Scientist: The target is a BON domain-containing protein from unclassified Bdellovibrionales, possibly just one domain of it: MKKTYTRLEINQMVRRNLQANCIDLTQVNYSSSLRTIRLYGRLVKNTGKDLVIKEIENIMRVLQAIPGIMDITFDLDNWNISAGSITPKGSKKKDEKKKEENAHKEPNTMPDDLE

The starting antibody Fv is: VH: EVQLLESGGGLVQPGGSLRLSCAASGLTSRISDETWVRQAPGKGLEWVSGIFDSSSSTYYADSVKGRFTISRDNSKNTLYLQMNSLRAEDTAVYYCAKLVLGDGGKFYWGQGTLVTVSS VL: DIQMTQSPSSLSASVGDRVTITCRSSQGIGFALAWYQQKPEKAPQSLIYAVSNLYSGVPSRFSGSGSGTDFTLTISNLQPEDFATYYCQQFFNAPFTFGGGTKVEIK

Predicted starting complex, target first:
């Protein structure tokens, strides 16, 4: 019998996956529904090192394997993730504190490869 | 329901080439990973190669890197494995296996196709 | 590459027994572990994903547990149809390596 997870359980599995990948949890945020996960903020390692693309792909794969999850929405400050493409964002603006008023980045508007 | 059917196996000489195909049919659920897994006679399972669907990045086991090429044709729902410079140790049943989203991360497996590399 | 060490490589047990198969990874893999059952002359079938979650149609006598690097598959009340070889697989990082397999023979 396939287990149905609550939002809380899904968030715990997201946290475990990020921890297993040595991600600095103070800089990334996540939320979920029963079918989708949203990651936002900055995705960086505890050591301060940047991730390589393979590490981002592995994080995505494991999150997609969480029961019931159909999609992951990315709204990261430091990475662009779209159909067939994972690239770092330009870094010049990050110098500046983080524009808390939180640049409205058209939430959930992913490049055309998801959904 | 997703069904996978491999083809293209056979007998080939060392140093030869072979191309495997995996035709998918059934529901058009989103796929996360498309992979090839092999099993030599009397041995365990060995992951060979994969495509991560969201990025189209390809990955290879060290034992086949540089000799095998994974590809796909989405218009035909078909995954391919081009195998060059074949060696006796490549003799195995080759399975197509695809990770399907929305089904709890279940891999669907084909029936396998036998590749025999011998002189 | 993440090495998956599975034990035992084979075992014999009677119907009704409880058997335990272990799988160890060479590094932490979180919950990125799956178990498969393979019967002779057949493709592997998914049994458990994310350590402990049974796929639809899998009998409740199967269970999985573990975390980090140490994982187990348990079959309680072993049945004749459970004669098969069992594999663990990590999907934390490519290559997605398998354990060496455990052949379960029923007496």
């Amino acid at each position: 019998m396939k287990k149905t997870y609550t939002r809380l359980e899904i968030n715990q599995m997201v946290r475990r996956n990020l921890q297993a990948n040595c991600i600095d949890l103070t800089q990334v945020n996540y939320s979920s529904s029963l079918r989708t996960i949203r990651l936002y903020g900055r995705l960086v390692k505890n050591t301060g090192k940047d991730l390589v693309i393979k590490e981002i792909e592995n994080i995505m794969r494991v999150l997609q394997a969480i029961p019931g999850i159909m999609d992951i929405t990315f709204d990261l400050d430091n990475w662009n993730i779209s159909a067939g493409s994972i690239t770092p964002k330009g870094s010049k603006k990050k110098d500046e504190k983080k524009k808390e008023e939180n640049a409205h980045k058209e939430p959930n508007t992913m490049p055309d490869d998801l959904e | 329901e997703v069904q996978l059917l491999e083809s293209g196996g056979g007998l080939v000489q060392p140093g030869g080439s072979l191309r495997l195909s995996c035709a998918a049919s059934g529901l058009t659920s989103r796929i996360s990973d498309e992979t090839w897994v092999r099993q030599a006679p009397g041995k365990g399972l060995e992951w060979v190669s994969g495509i991560f669907d969201s990025s189209s990045s390809t990955y290879y086991a060290d034992s086949v890197k540089g000799r095998f090429t994974i590809s796909r044709d989405n218009s035909k729902n078909t995954l391919y494995l081009q195998m060059n410079s074949l060696r006796a140790e490549d003799t195995a049943v080759y399975y197509c296996a695809k990770l399907v989203l929305g089904d709890g991360g279940k891999f669907y497996w084909g029936q396998g196709t036998l590749v025999t590399v011998s002189s | 590459d993440i090495q998956m060490t599975q034990s035992p490589s084979s075992l014999s047990a009677s119907v009704g027994d409880r058997v335990t198969i272990t799988c160890r990874s060479s590094q932490g893999i979180g919950f990125a572990l799956a178990w498969y059952q393979q019967k002779p002359e057949k493709a592997p079938q998914s049994l458990i994903y994310a350590v402990s979650n049974l796929y639809s149609g899998v009998p409740s006598r199967f269970s999985g547990s573990g975390s980090g690097t140490d994982f187990t598959l348990t079959i309680s009340n072993l049945q004749p149809e459970d004669f098969a070889t069992y594999y663990c697989q990590q999907f934390f990082n490519a290559p997605f390596t398998f354990g060496g397999g455990t052949k379960v023979e029923i007496k």

Colleague: All the structures and outcomes we discuss are computed, and none is measured.

Scientist: Numbering sequentially along each chain, the first round changes S to D at HC position 55. What happens?

Colleague: That is a large predicted loss. HC S55 hydrogen bonds to the target's E57 and rests against it. Aspartate puts a negative charge beside that glutamate, so repulsion is the likely cause. The starting design remains the incumbent.

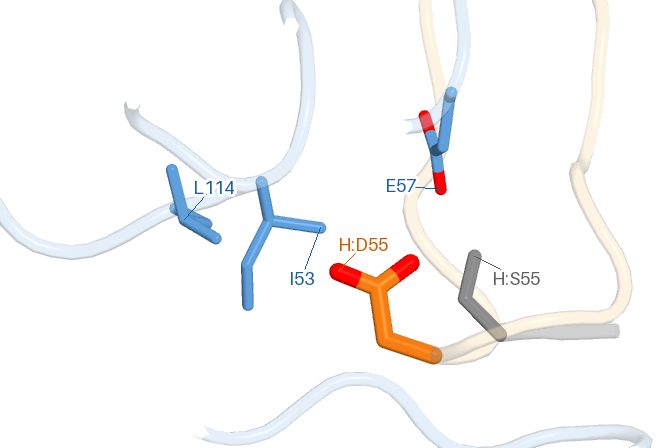
S to D at HC position 55 near target I53, E57 and L114, with the old binder laid onto the new pose, the old side chain gray, the new one orange and target residues blue. Only one of the repeated predictions is pictured each time, with dashes for its possible hydrogen bonds; only those that persist from model to model count as bonds in the text.

Scientist: What about F to N at LC position 91?

Colleague: It is predicted to weaken binding sharply. LC F91, in CDR-L3, lies against the target's V62 and A65. With asparagine there is no reliable pose from which to read new contacts, but a small polar amide is plausibly a poor substitute for a ring on that nonpolar patch.

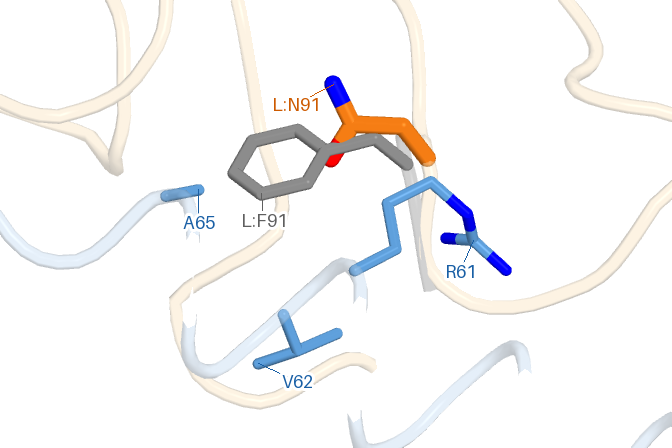
F to N at LC position 91, with target R61, V62 and A65.

Scientist: And R to Q at HC position 30?

Colleague: A predicted loss. HC R30, in CDR-H1, forms a salt bridge with the target's D71, while the uncharged glutamine makes no lasting contact. The charge pair appears to help in this design, so arginine stays.

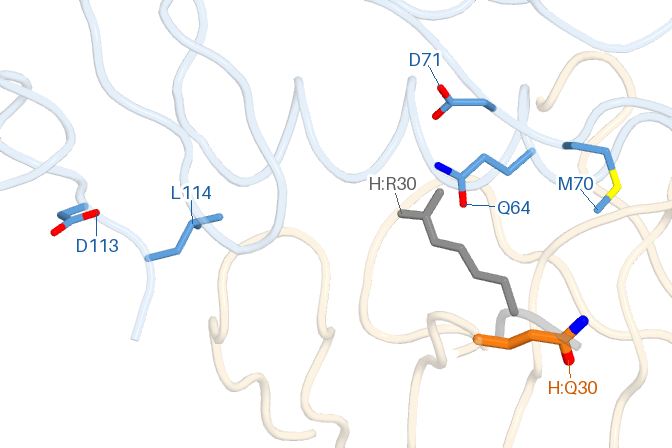
R to Q at HC position 30, with target Q64, M70 and D71 among the residues drawn.

Scientist: How does N to S at LC position 93 fare?

Colleague: It is predicted to strengthen binding, and this design becomes the incumbent. Both the old asparagine and the shorter serine hydrogen bond from CDR-L3 to the target's N58, so the contacts don't explain the difference.

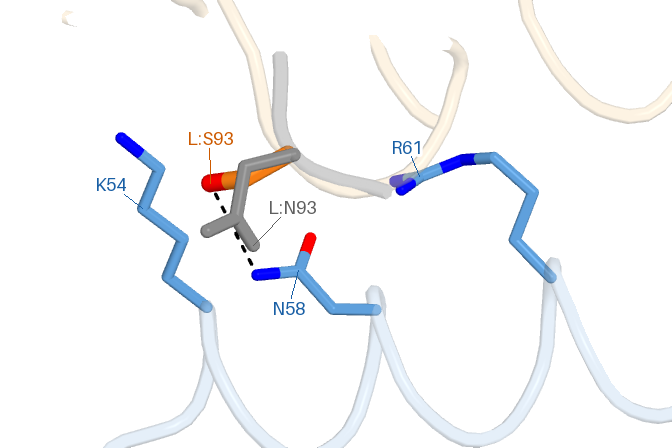
N to S at LC position 93, with target K54, N58 and R61.

Scientist: Next is S to Y at HC position 54.

Colleague: That gives a predicted gain and is carried forward. In the incumbent, this CDR-H2 serine touches the target's M60 and makes a backbone-to-backbone hydrogen bond with S85. Tyrosine spreads across the target's M60, I81, S82, G84 and I86, and hydrogen bonds to the backbone of S82 and G84. Covering more of this largely nonpolar surface probably outweighs what goes elsewhere: HC S55's packing on target E57 and a backbone hydrogen bond from LC A94 to target K54.

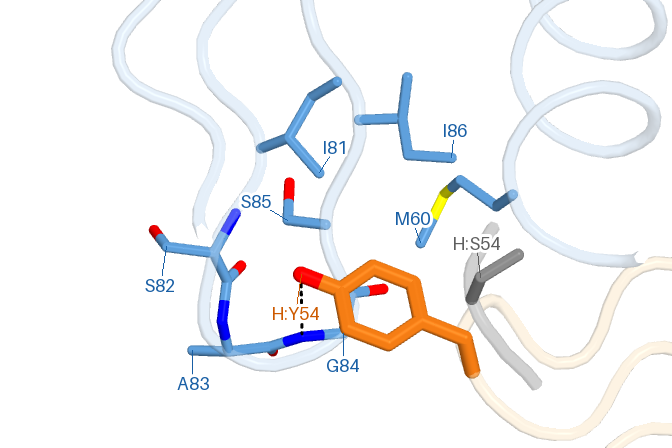
S to Y at HC position 54, with target M60 and I81 through I86.

Scientist: What does S to A at HC position 32 do?

Colleague: Predicted binding is essentially unchanged. In the incumbent, HC S32 only grazes the target's Q64, and alanine does the same. The hydroxyl seems to contribute little here, and the incumbent stands.

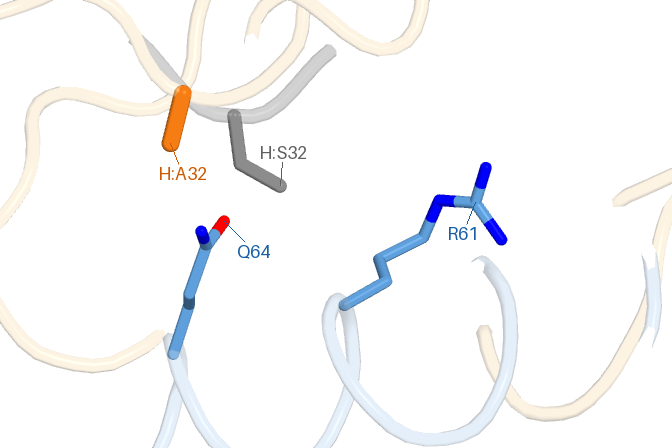
S to A at HC position 32, with target R61 and Q64.

Scientist: Suppose we change Y to F at HC position 54.

Colleague: The prediction shows neither gain nor loss, so tyrosine is retained. Phenylalanine covers the same target residues, M60, I81, S82, G84 and I86, without the hydrogen bonds to the S82 and G84 backbone. That suggests the benefit comes mainly from the ring's packing.

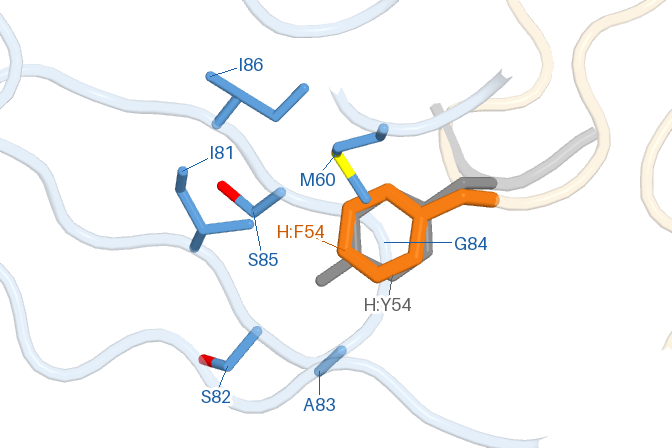
Y to F at HC position 54, with target M60 and I81 through I86.

Scientist: And S to K at HC position 55?

Colleague: Binding is predicted to weaken greatly. Serine's hydrogen bond to the target's E57 disappears, and lysine forms no salt bridge in its place, merely brushing target G84. Neighboring HC Y54 also loses its hold on target I81 and the S82 backbone. New backbone hydrogen bonds from LC F92 and A94 to target R61 and K54 don't make up for it. Since aspartate also fares badly, this spot may tolerate neither charge, perhaps because nonpolar target residues lie close by.

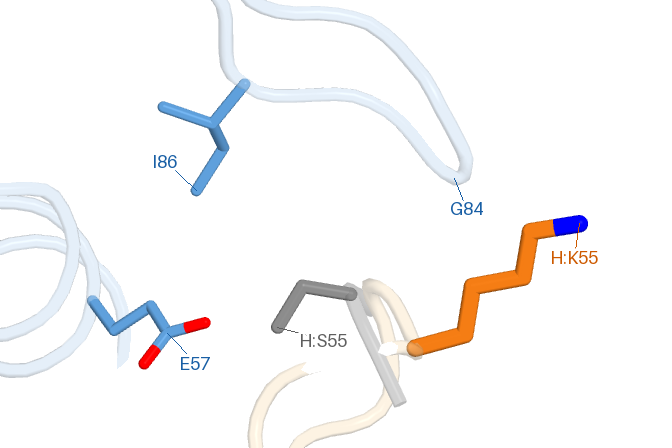
S to K at HC position 55, with target E57, G84 and I86.

Scientist: What comes of Y to V at HC position 54?

Colleague: A predicted loss. Valine keeps the contact with target M60 and has a backbone-to-backbone hydrogen bond with G84, but gives up tyrosine's packing on I81, S82, G84 and I86. The pose shifts, and HC S55 settles against target E57 and I86. Set beside phenylalanine, this suggests that a nonpolar side chain also needs the reach and breadth of a ring here.

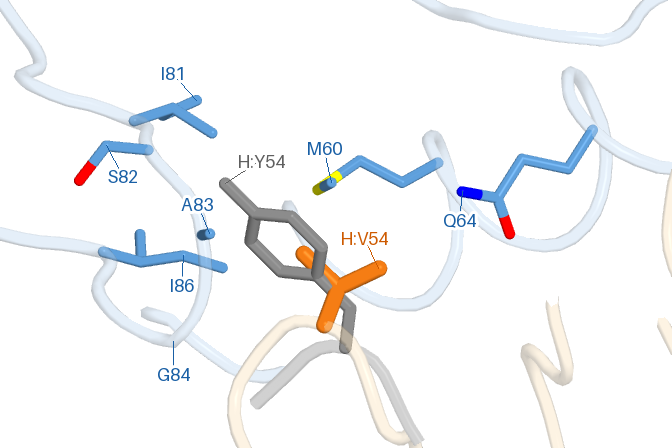
Y to V at HC position 54, with target M60, I81, G84 and I86 among the residues drawn.

Scientist: How about R to S at HC position 30?

Colleague: It makes no real difference to predicted binding, and the incumbent is kept. Here HC R30 rests against the target's M70 without the D71 salt bridge, and serine makes no stable contact. The earlier glutamine change removed a salt bridge and this one doesn't, which may be why they differ. Arginine's value seems to depend on the surrounding design.

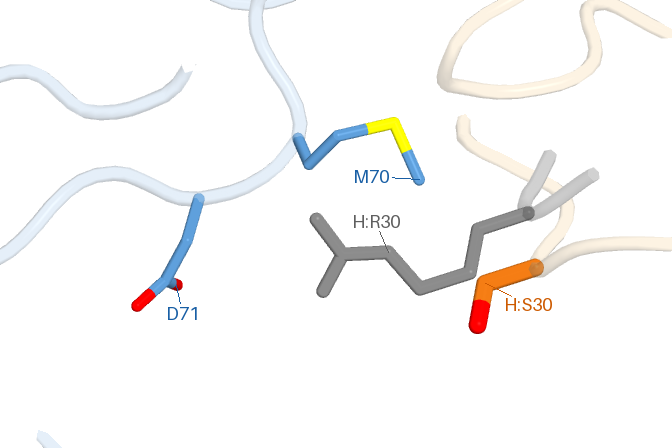
R to S at HC position 30, with target M70 and D71.

Scientist: Now two HC changes together: F to G at position 52 and L to F at position 101.

Colleague: The pair is predicted to weaken binding. HC F52, in CDR-H2, lies across the target's E57, M60 and R61, and glycine leaves no steady contact there. In CDR-H3, phenylalanine keeps leucine's contact with target Q64 and adds M70. HC Y54 also rearranges, trading its packing on target S82 and G84 for Q64 and F74. Removing the ring at 52 is a plausible cause, but this round can't separate the two changes.

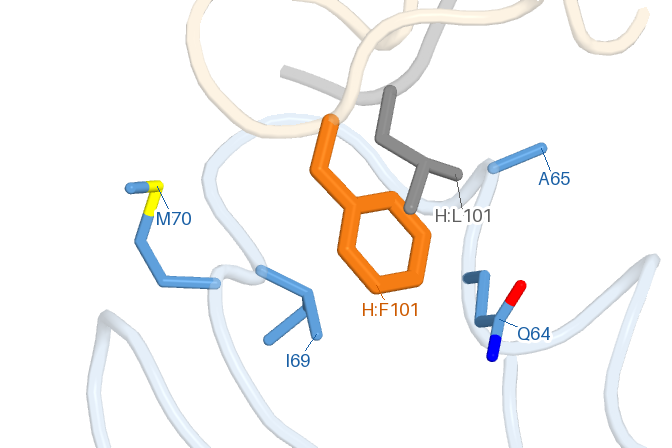
L to F at HC position 101, with target Q64, A65, I69 and M70.

Scientist: What about F to M at HC position 52 with Y to T at LC position 49?

Colleague: Together they leave predicted binding about level, and neither is adopted. Methionine keeps the contact with target E57 but lets go of M60 and R61. At the LC framework position, tyrosine rests on target P67, whereas threonine only skims M1. HC Y54 loses some contacts too, while LC F91 and F92 gain backbone hydrogen bonds to target R61 and HC S55 packs against E57. These shifts may offset one another, so we can't call either change harmless alone.

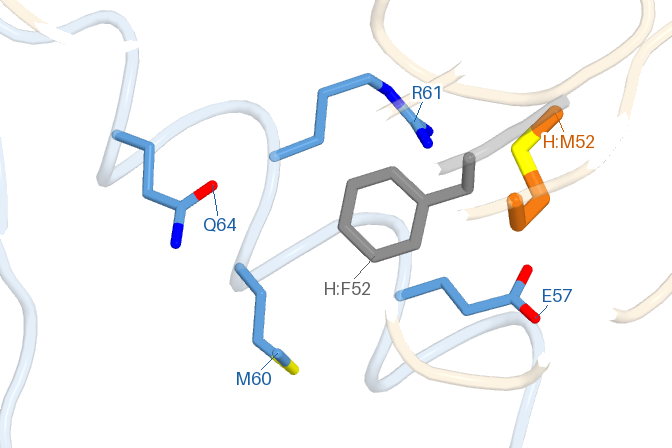
F to M at HC position 52, with target E57, M60, R61 and Q64.

Scientist: And F to R at HC position 52, by itself?

Colleague: The result is a large predicted loss. Arginine lies against the target's E57 and hydrogen bonds to its backbone, but loses the ring's packing on M60 and R61 and brings its positive charge close to R61. HC Y54 also slips off target S82, G84 and I86. Repulsion and lost packing probably both contribute.

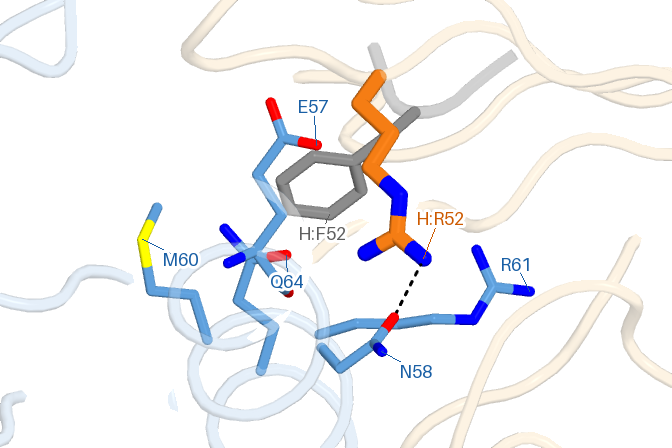
F to R at HC position 52, with target E57, N58, M60, R61 and Q64.

Scientist: Take two HC changes, S to F at position 55 and G to Y at position 105.

Colleague: They are predicted to strengthen binding, and both enter the incumbent. HC F55 exchanges serine's hydrogen bond to target E57 for broad packing on E57, M60, I81, G84, S85 and I86. In CDR-H3, where glycine scarcely reaches target A65, tyrosine rests on both Q64 and A65. HC Y54 moves off target I81 and onto A83. An uncharged ring plausibly suits position 55 where both charged side chains fare poorly, but neither change is tried alone, so the credit belongs to the pair.

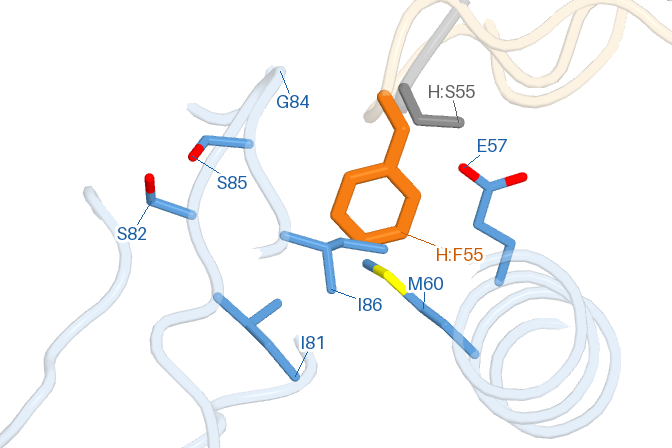
S to F at HC position 55, with target E57, M60, I81, G84, S85 and I86 among the residues drawn.

Scientist: What happens with F to V at HC position 52?

Colleague: That is a predicted loss, so phenylalanine stays. The ring now spans the target's E57, M60, R61 and Q64, while valine hardly reaches R61. HC Y54 also loses contacts with target S82 and A83, and HC F55 with I81. Valine is probably too short to cover this stretch of helix or to support the neighboring rings.

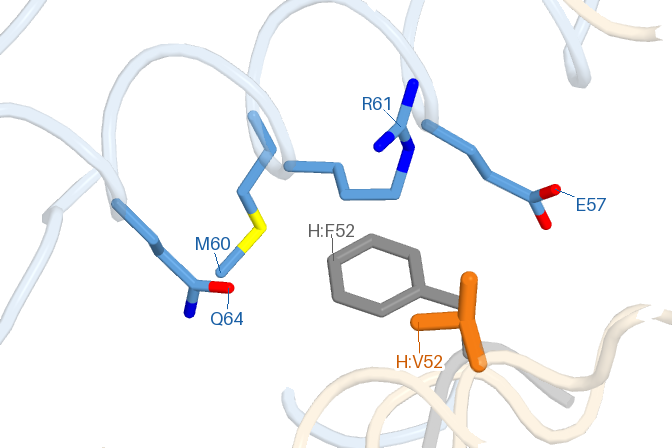
F to V at HC position 52, with target E57, M60, R61 and Q64.

Scientist: Which design comes out best overall?

Colleague: The one with N to S at LC position 93, and S to Y at 54, S to F at 55 and G to Y at 105 in the HC. It is a large predicted gain over the start, with a confidently modelled interface: VH: EVQLLESGGGLVQPGGSLRLSCAASGLTSRISDETWVRQAPGKGLEWVSGIFDYFSSTYYADSVKGRFTISRDNSKNTLYLQMNSLRAEDTAVYYCAKLVLGDGYKFYWGQGTLVTVSS VL: DIQMTQSPSSLSASVGDRVTITCRSSQGIGFALAWYQQKPEKAPQSLIYAVSNLYSGVPSRFSGSGSGTDFTLTISNLQPEDFATYYCQQFFSAPFTFGGGTKVEIK

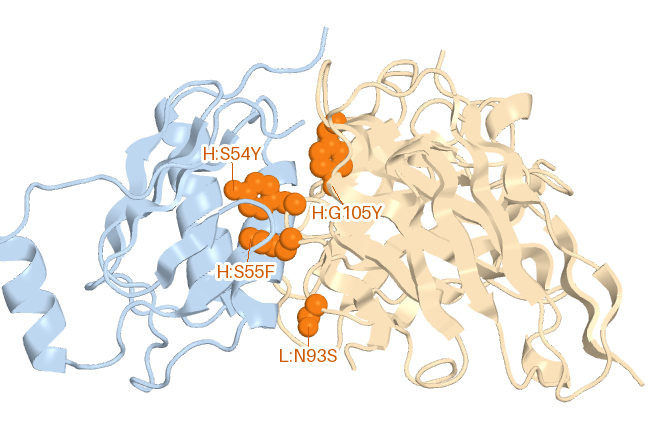
The whole final complex, with the target pale blue, the binder pale orange and side chains that differ from the start as orange spheres.

Scientist: So what does this target want from a binder?

Colleague: The predictions favor broad, uncharged side chains, especially aromatic ones, along the target helix from E57 to A65 and on the neighboring I81 to I86 stretch. That means phenylalanine at HC 52, tyrosine or phenylalanine at HC 54, and phenylalanine at LC 91 over target V62 and A65. HC F55 and Y105 are favored as a pair.

Serine is preferred to asparagine at LC 93, for reasons that are unclear, and HC R30 seems useful when it pairs with target D71. Other modelled contacts go untested, including HC D33's salt bridge with target R61, hydrogen bonds from HC S57 and Y59 to target E57, and packing by LC F31 and F92 on the target helix from M13 to N21.

The predictions argue against aspartate or lysine at HC 55, arginine at HC 52 beside the target's R61, and replacing the rings at HC 52, HC 54 or LC 91 with short side chains.